Q: The target is a DUF3168 domain-containing protein from Streptomycetaceae.

Target sequence: MRRDPLVFLISYLRSRLKFPPGTVTGDLVGREPGDVTVYLEHSGGFRTVRHRADRADIEYSVLHPDREKAASLAYQVRALLLEELPGTVVDGALVLDVVDVNSPKYLPDDVSREHCYGGEAAVFYIEE

Starting minibinder: SREELEREIRELLEEGLEEAKNEENVFEAMRDTFREVFRLARERGMDDDEALEIIDEFLKENL

The predicted pose of the binder on its target:
Amino acid sequence: MRRDPLVFLISYLRSRLKFPPGTVTGDLVGREPGDVTVYLEHSGGFRTVRHRADRADIEYSVLHPDREKAASLAYQVRALLLEELPGTVVDGALVLDVVDVNSPKYLPDDVSREHCYGGEAAVFYIEE
Amino acid sequence: SREELEREIRELLEEGLEEAKNEENVFEAMRDTFREVFRLARERGMDDDEALEIIDEFLKENL
């Protein structure tokens, strides 16, 4: 009955960002270096309690070949989560609040040499 | 004083709902109310889970 909150968060960000659908994803399989990517994953605060009302700690990572655009997109994602998501219903989930855990910071990928900005937010929600 | 905090939270929720009840999107209209509840809870040392449960119970009772 309870689903992964990443499902509705990805759906939400896909609806707000003007990118191809695969840009926002919880899975990097098939990604190539240079692909503009907004990657979401659970942070280490995994909750095992199965309530319809819950908190989800989410890391978001933005990868982009242009460093300034990576930063800009990361702060756009942050604003969509912190400022626009609270009070909305997405895929049957009412989001009550979103709090900033870590603002975006530069996290270069040594292997691909891509620019990455990663941040973290906590999402408080009630699911039907 | 925990009981007093819970009462304050429910009063905030009641006030927020009263202002929001005639809006097309009640939840959007209650956005600031929900945020204020979490802010007050944190300021007073209440666990996020407890604040969340109080909001959930309130919504079940009133919506």

A: All structures and binding changes discussed here come from prediction, not measurement.

Q: Should the first candidate's mutations, F27R and D56H, be avoided?

A: Yes, predicted binding drops sharply. On binder helix 2, F27 rests against target V89 and L94, whereas arginine only grazes the surface. On helix 3, histidine loses D56's salt bridge to target R52. Either loss could matter.

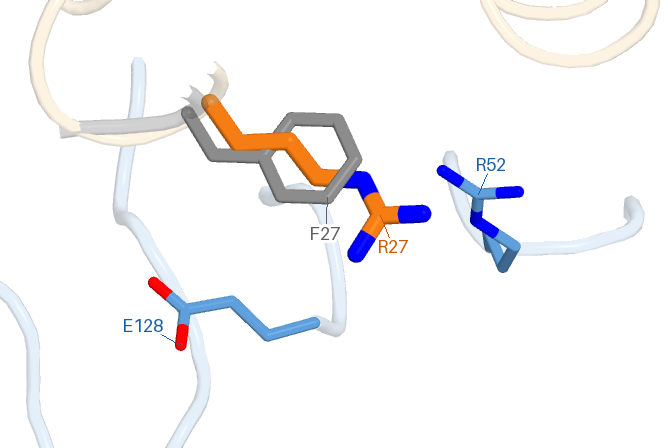
F27R near target R52 and E128, with the old side chain gray, the new one orange and target residues blue. In every panel, a dashed line is a polar contact in that particular model; the discussion ignores those that don't recur across predictions.

Q: Could E28R with D56G give the binder a tighter hold?

A: No, the modelled hold is much looser. Arginine on helix 2 trades a backbone hydrogen bond with target G87 for bonds to the backbone of target E84 and P86. Glycine gives up D56's salt bridge and packing, and may also destabilize its helix.

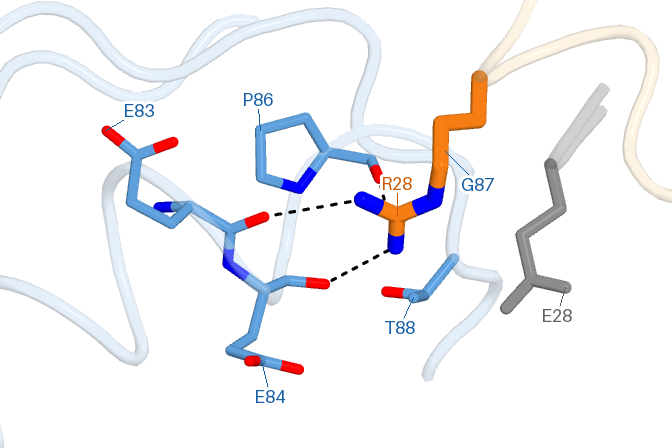
E28R beside target E83, E84, P86 and G87.

Q: Do N22E and L52N make this binder stickier?

A: No, it is predicted to be less sticky. Binder loop position 22 has no lasting contact either way. L52, on helix 3, nestles against target A53 and D54, and asparagine's hydrogen bond to the latter's backbone is probably a poor substitute.

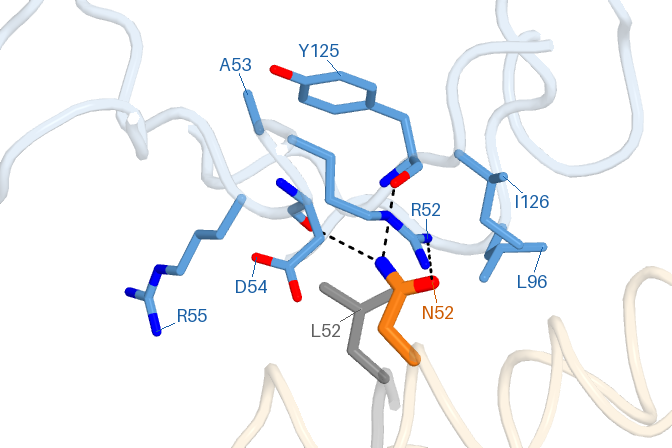
L52N among target A53, D54 and R55.

Q: Should R35F with D56W be avoided?

A: Yes, computed binding falls steeply. The aromatics remove two salt bridges, from R35 on helix 2 to target D97 and from D56 to target R52. No reliable bound arrangement emerges, so their own contacts are unknown.

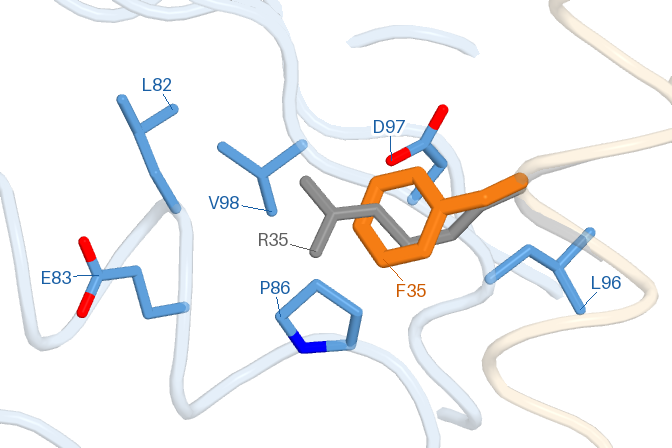
R35F overlaid on the earlier pose, near target P86 and D97.

Q: Could F34M and D56L tighten the hold?

A: No, a far looser hold is expected. F34, on helix 2, normally lies against target L96, and leucine cannot supply D56's charge. This candidate's placement is too uncertain to explain more.

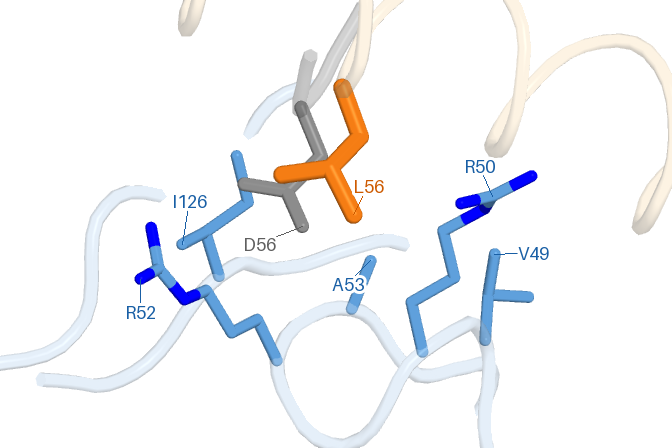
D56L near target R52, A53 and I126.

Q: Is the binder stickier with R42G and D56N?

A: No, less sticky in the prediction. Glycine removes a faint helix 2 contact around target D97. N56 hydrogen-bonds to the backbone of target A53 but lacks the salt bridge. The binder also shifts, taking F27 off target V89 and L94.

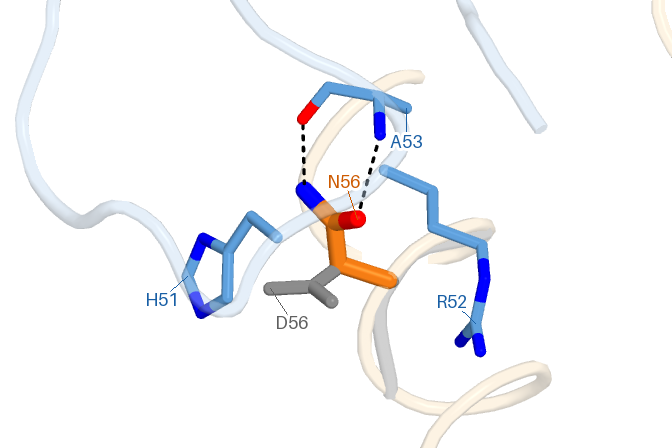
D56N beside target H51, R52 and A53.

Q: Should E53D with L59K be avoided?

A: No, the pair boosts predicted binding and becomes the baseline. Both sit on helix 3. D53 forms a salt bridge with target R50, where E53 had no stable contact. K59 lies along target I126 and E128, where leucine only skimmed the surface. Either mutation could be responsible.

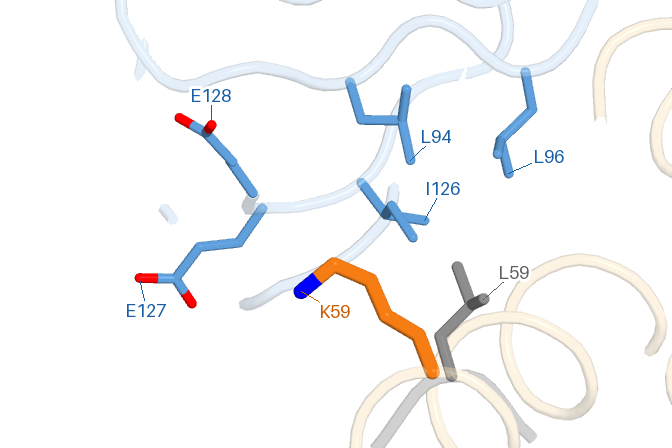
L59K near target L94, I126 and E128.

Q: Could F27I and E50D give this baseline a tighter hold?

A: No, the computed hold is far looser. Isoleucine meets target E128 instead of the hydrophobic V89 and L94, which may be the cost. Binder position 50, on helix 3, stays out of the interface.

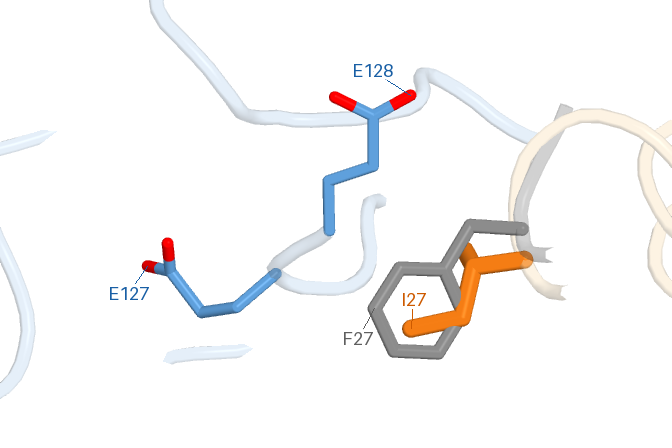
F27I beside target E127 and E128.

Q: Does F27I make the binder stickier when paired with L17F?

A: No, it is modelled as much less sticky. Position 17, on helix 1, makes no lasting contact before or after. I27 again settles on target E128, and binder F34 loses touch with target L94.

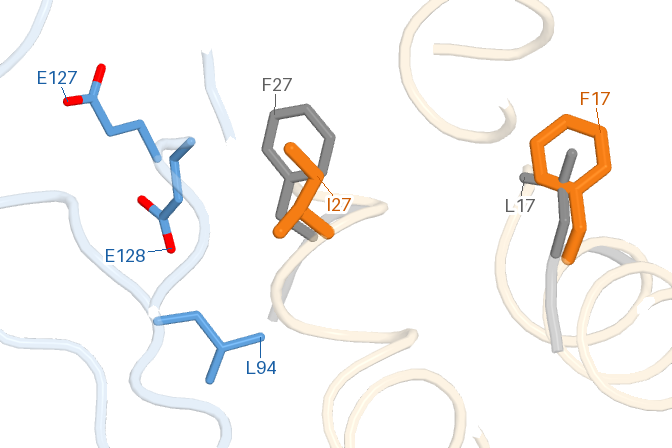
F27I and L17F, with target L94, E127 and E128.

Q: Should D48I and D49Q be avoided?

A: Yes, expected binding drops a long way. These helix 3 aspartates pair with target arginines, D48 with R55 and D49 with R47 and R50. Those bridges vanish, as does binder D53's, although I48 still touches target F124. This basic patch seems to favor negative charge.

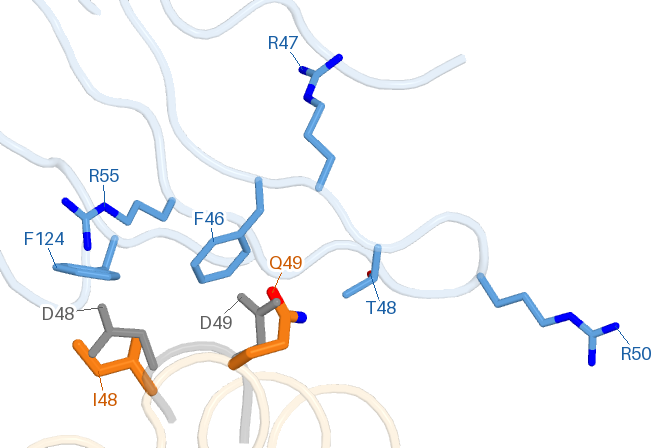
D48I and D49Q near target R47, R50, R55 and F124.

Q: Could E28T with R35G strengthen the grip?

A: No, the predicted grip is much weaker. T28 loses the backbone bond to target G87. Glycine gives up R35's bridge to target D97, its backbone hydrogen bonds and its packing against target P86, probably leaving helix 2 poorly anchored.

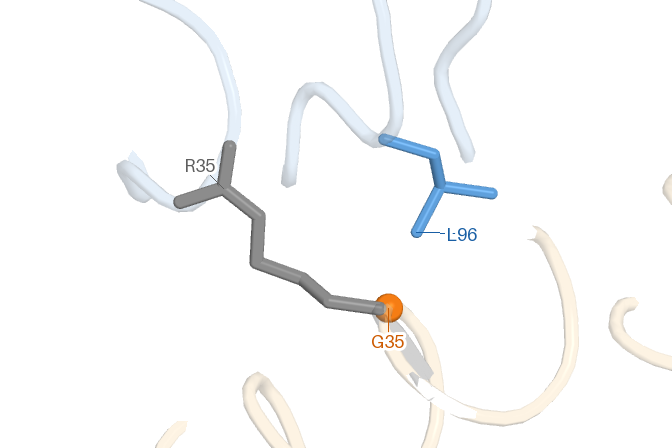
R35G beside target L96.

Q: Do E14Q and F27I make it stickier?

A: No, it is computed to be less sticky. Position 14, on helix 1, remains outside the interface. Once more I27 sits against target E128, and both it and binder F34 lack the baseline's packing against target L94.

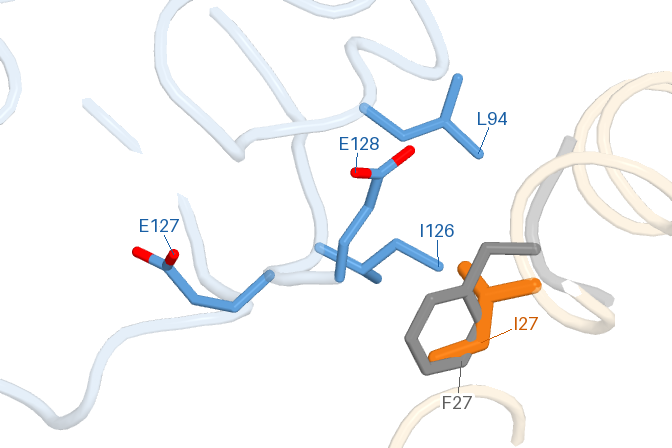
F27I near target L94, I126 and E128.

Q: Should F27I with K59L be avoided?

A: No, predicted binding improves, making this the baseline. I27 now fits among target R52, L94, I126 and E128, while the restored L59 touches target I126. Since F27I fares poorly in each candidate carrying K59, isoleucine may need leucine nearby to settle into this partly hydrophobic patch.

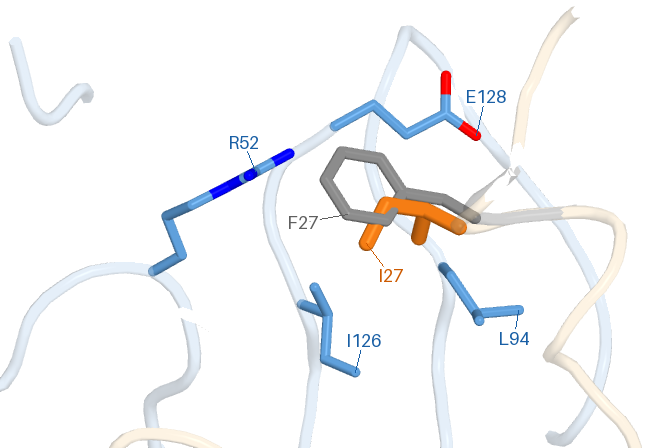
F27I among target R52, L94, I126 and E128.

Q: Could E28K and R42H give a tighter hold?

A: No, a looser one is expected. In this baseline, E28 leans on target V89 and E128, and R42 bridges to target D97. Lysine removes a like-charge pairing with E128 but scarcely reaches it, and histidine loses the bridge.

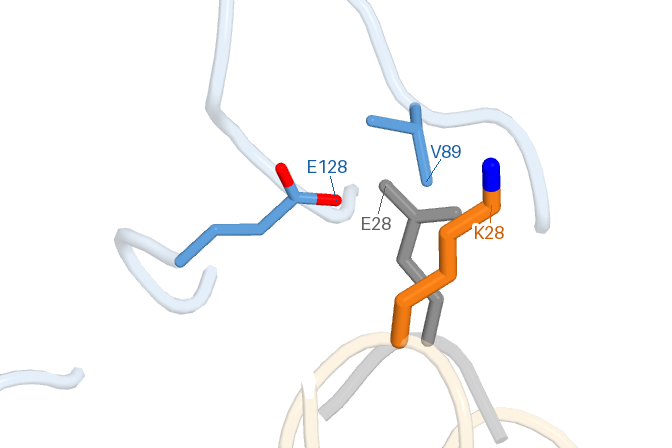
E28K near target V89 and E128.

Q: Is the binder stickier with N25L and I55V?

A: No, less sticky as modelled. Leucine cannot keep loop residue N25's hydrogen bond to target E128. On helix 3, I55 only brushes target L96 and I126, and the smaller valine brushes I126 alone.

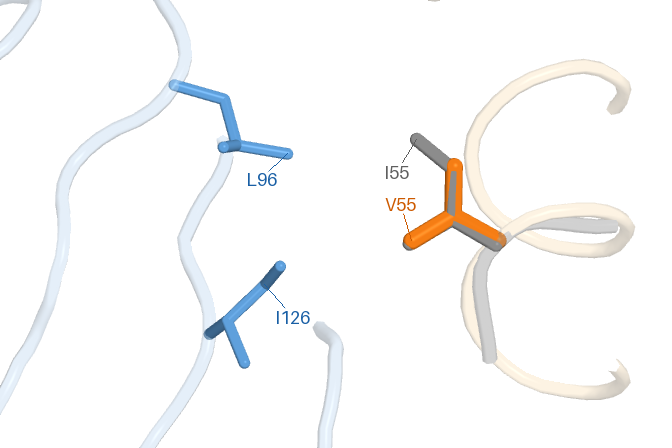
I55V beside target L96 and I126.

Q: Should D48N with D53L be avoided?

A: Not necessarily; the prediction is about neutral, and the baseline stays. N48 keeps its contact with target F124 and adds a hydrogen bond to target D97. L53 swaps a salt bridge for packing against target F46 and R50, while binder R35 loses contacts. Gains and losses may cancel.

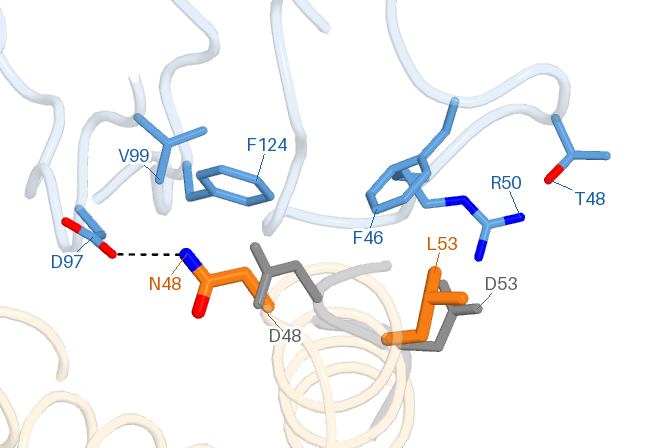
D48N and D53L near target F46, R50, D97 and F124.

Q: Could R35K and D56Y tighten the hold?

A: No, the computed hold is far looser, with no trustworthy placement. In the baseline, R35 hydrogen-bonds to the target backbone at L96, and D56 does so at H51, R52 and A53. Lysine keeps the charge but has a different bonding geometry, and tyrosine may be too bulky.

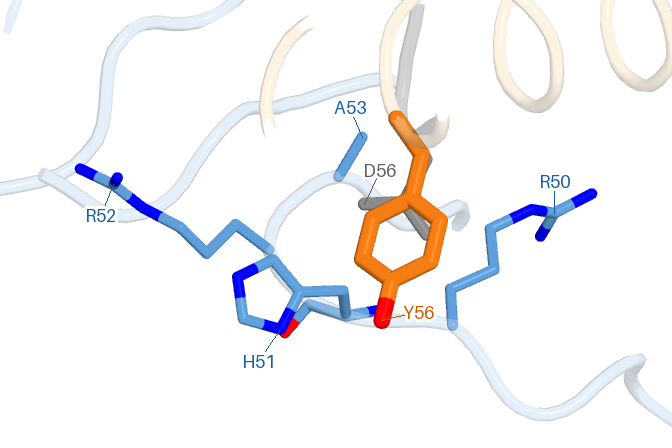
D56Y overlaid on the earlier pose, near target R50, H51, R52 and A53.

Q: Do I27F and D49E make it stickier?

A: No, it is predicted to be much less sticky. Phenylalanine still reaches target L94 and I126 but leaves target R52. The longer E49 keeps a salt bridge to target R50 but loses the backbone bond there and the bridge to target R55. The two effects cannot be separated.

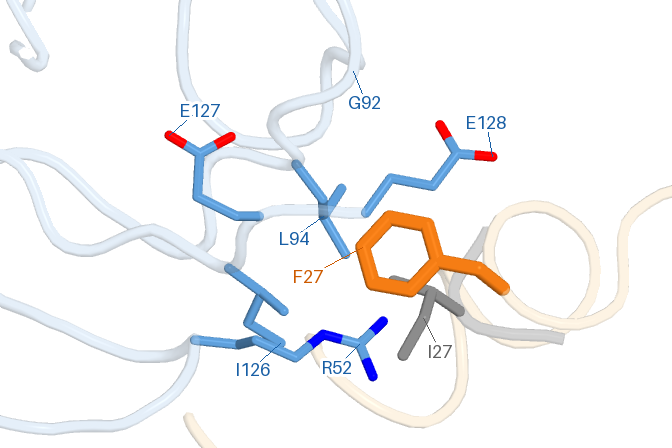
I27F among target R52, L94, I126 and E128.

Q: Should I27L with D48W be avoided?

A: Yes, modelled binding drops. Leucine loses isoleucine's packing against target R52 and L94, suggesting that shape matters, and binder N25 loses its hydrogen bond. Tryptophan adds contact with target R55 and V99, yet the pair still falls short.

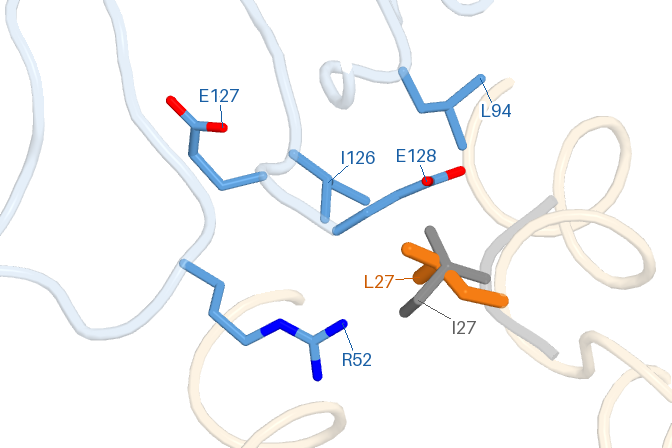
I27L near target R52, L94, I126 and E128.

Q: Which candidate is best overall?

A: The baseline reached with F27I and K59L, which differs from the start only by F27I and E53D. It is predicted to bind far better than the start, with a confidently modelled interface.

Its sequence: SREELEREIRELLEEGLEEAKNEENVIEAMRDTFREVFRLARERGMDDDEALDIIDEFLKENL

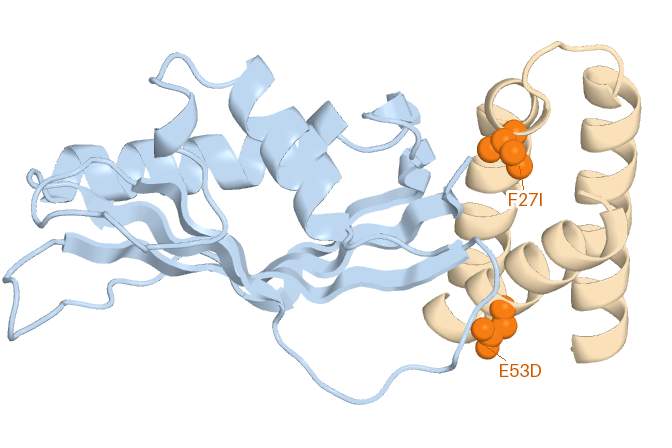
The whole complex, with the target pale blue, the binder pale orange and side chains that differ from the start as orange spheres.

Q: What does this target want from a binder?

A: The predictions favor hydrophobic side chains against the target's strands: binder I27, F34, F38 and L59 over target L94, L96, F124 and I126, and binder L52 against target A53 and D54. Isoleucine at 27 is favored with L59, but not with K59.

Around that core, they favor aspartate at binder 49 facing target R50 and R55, and at 56 facing the target backbone from H51 to A53. Arginines at 35 and 42 suit the region around target L96 and D97, and binder N25 offers target E128 a hydrogen bond. Binder positions 48 and 53 look more tolerant, accepting asparagine and leucine together.

The predictions argue against replacing binder D56 or R35, making position 52 polar, putting arginine at 27, or neutralizing 48 and 49 together. Because the mutations come in pairs, each single-position preference remains an inference.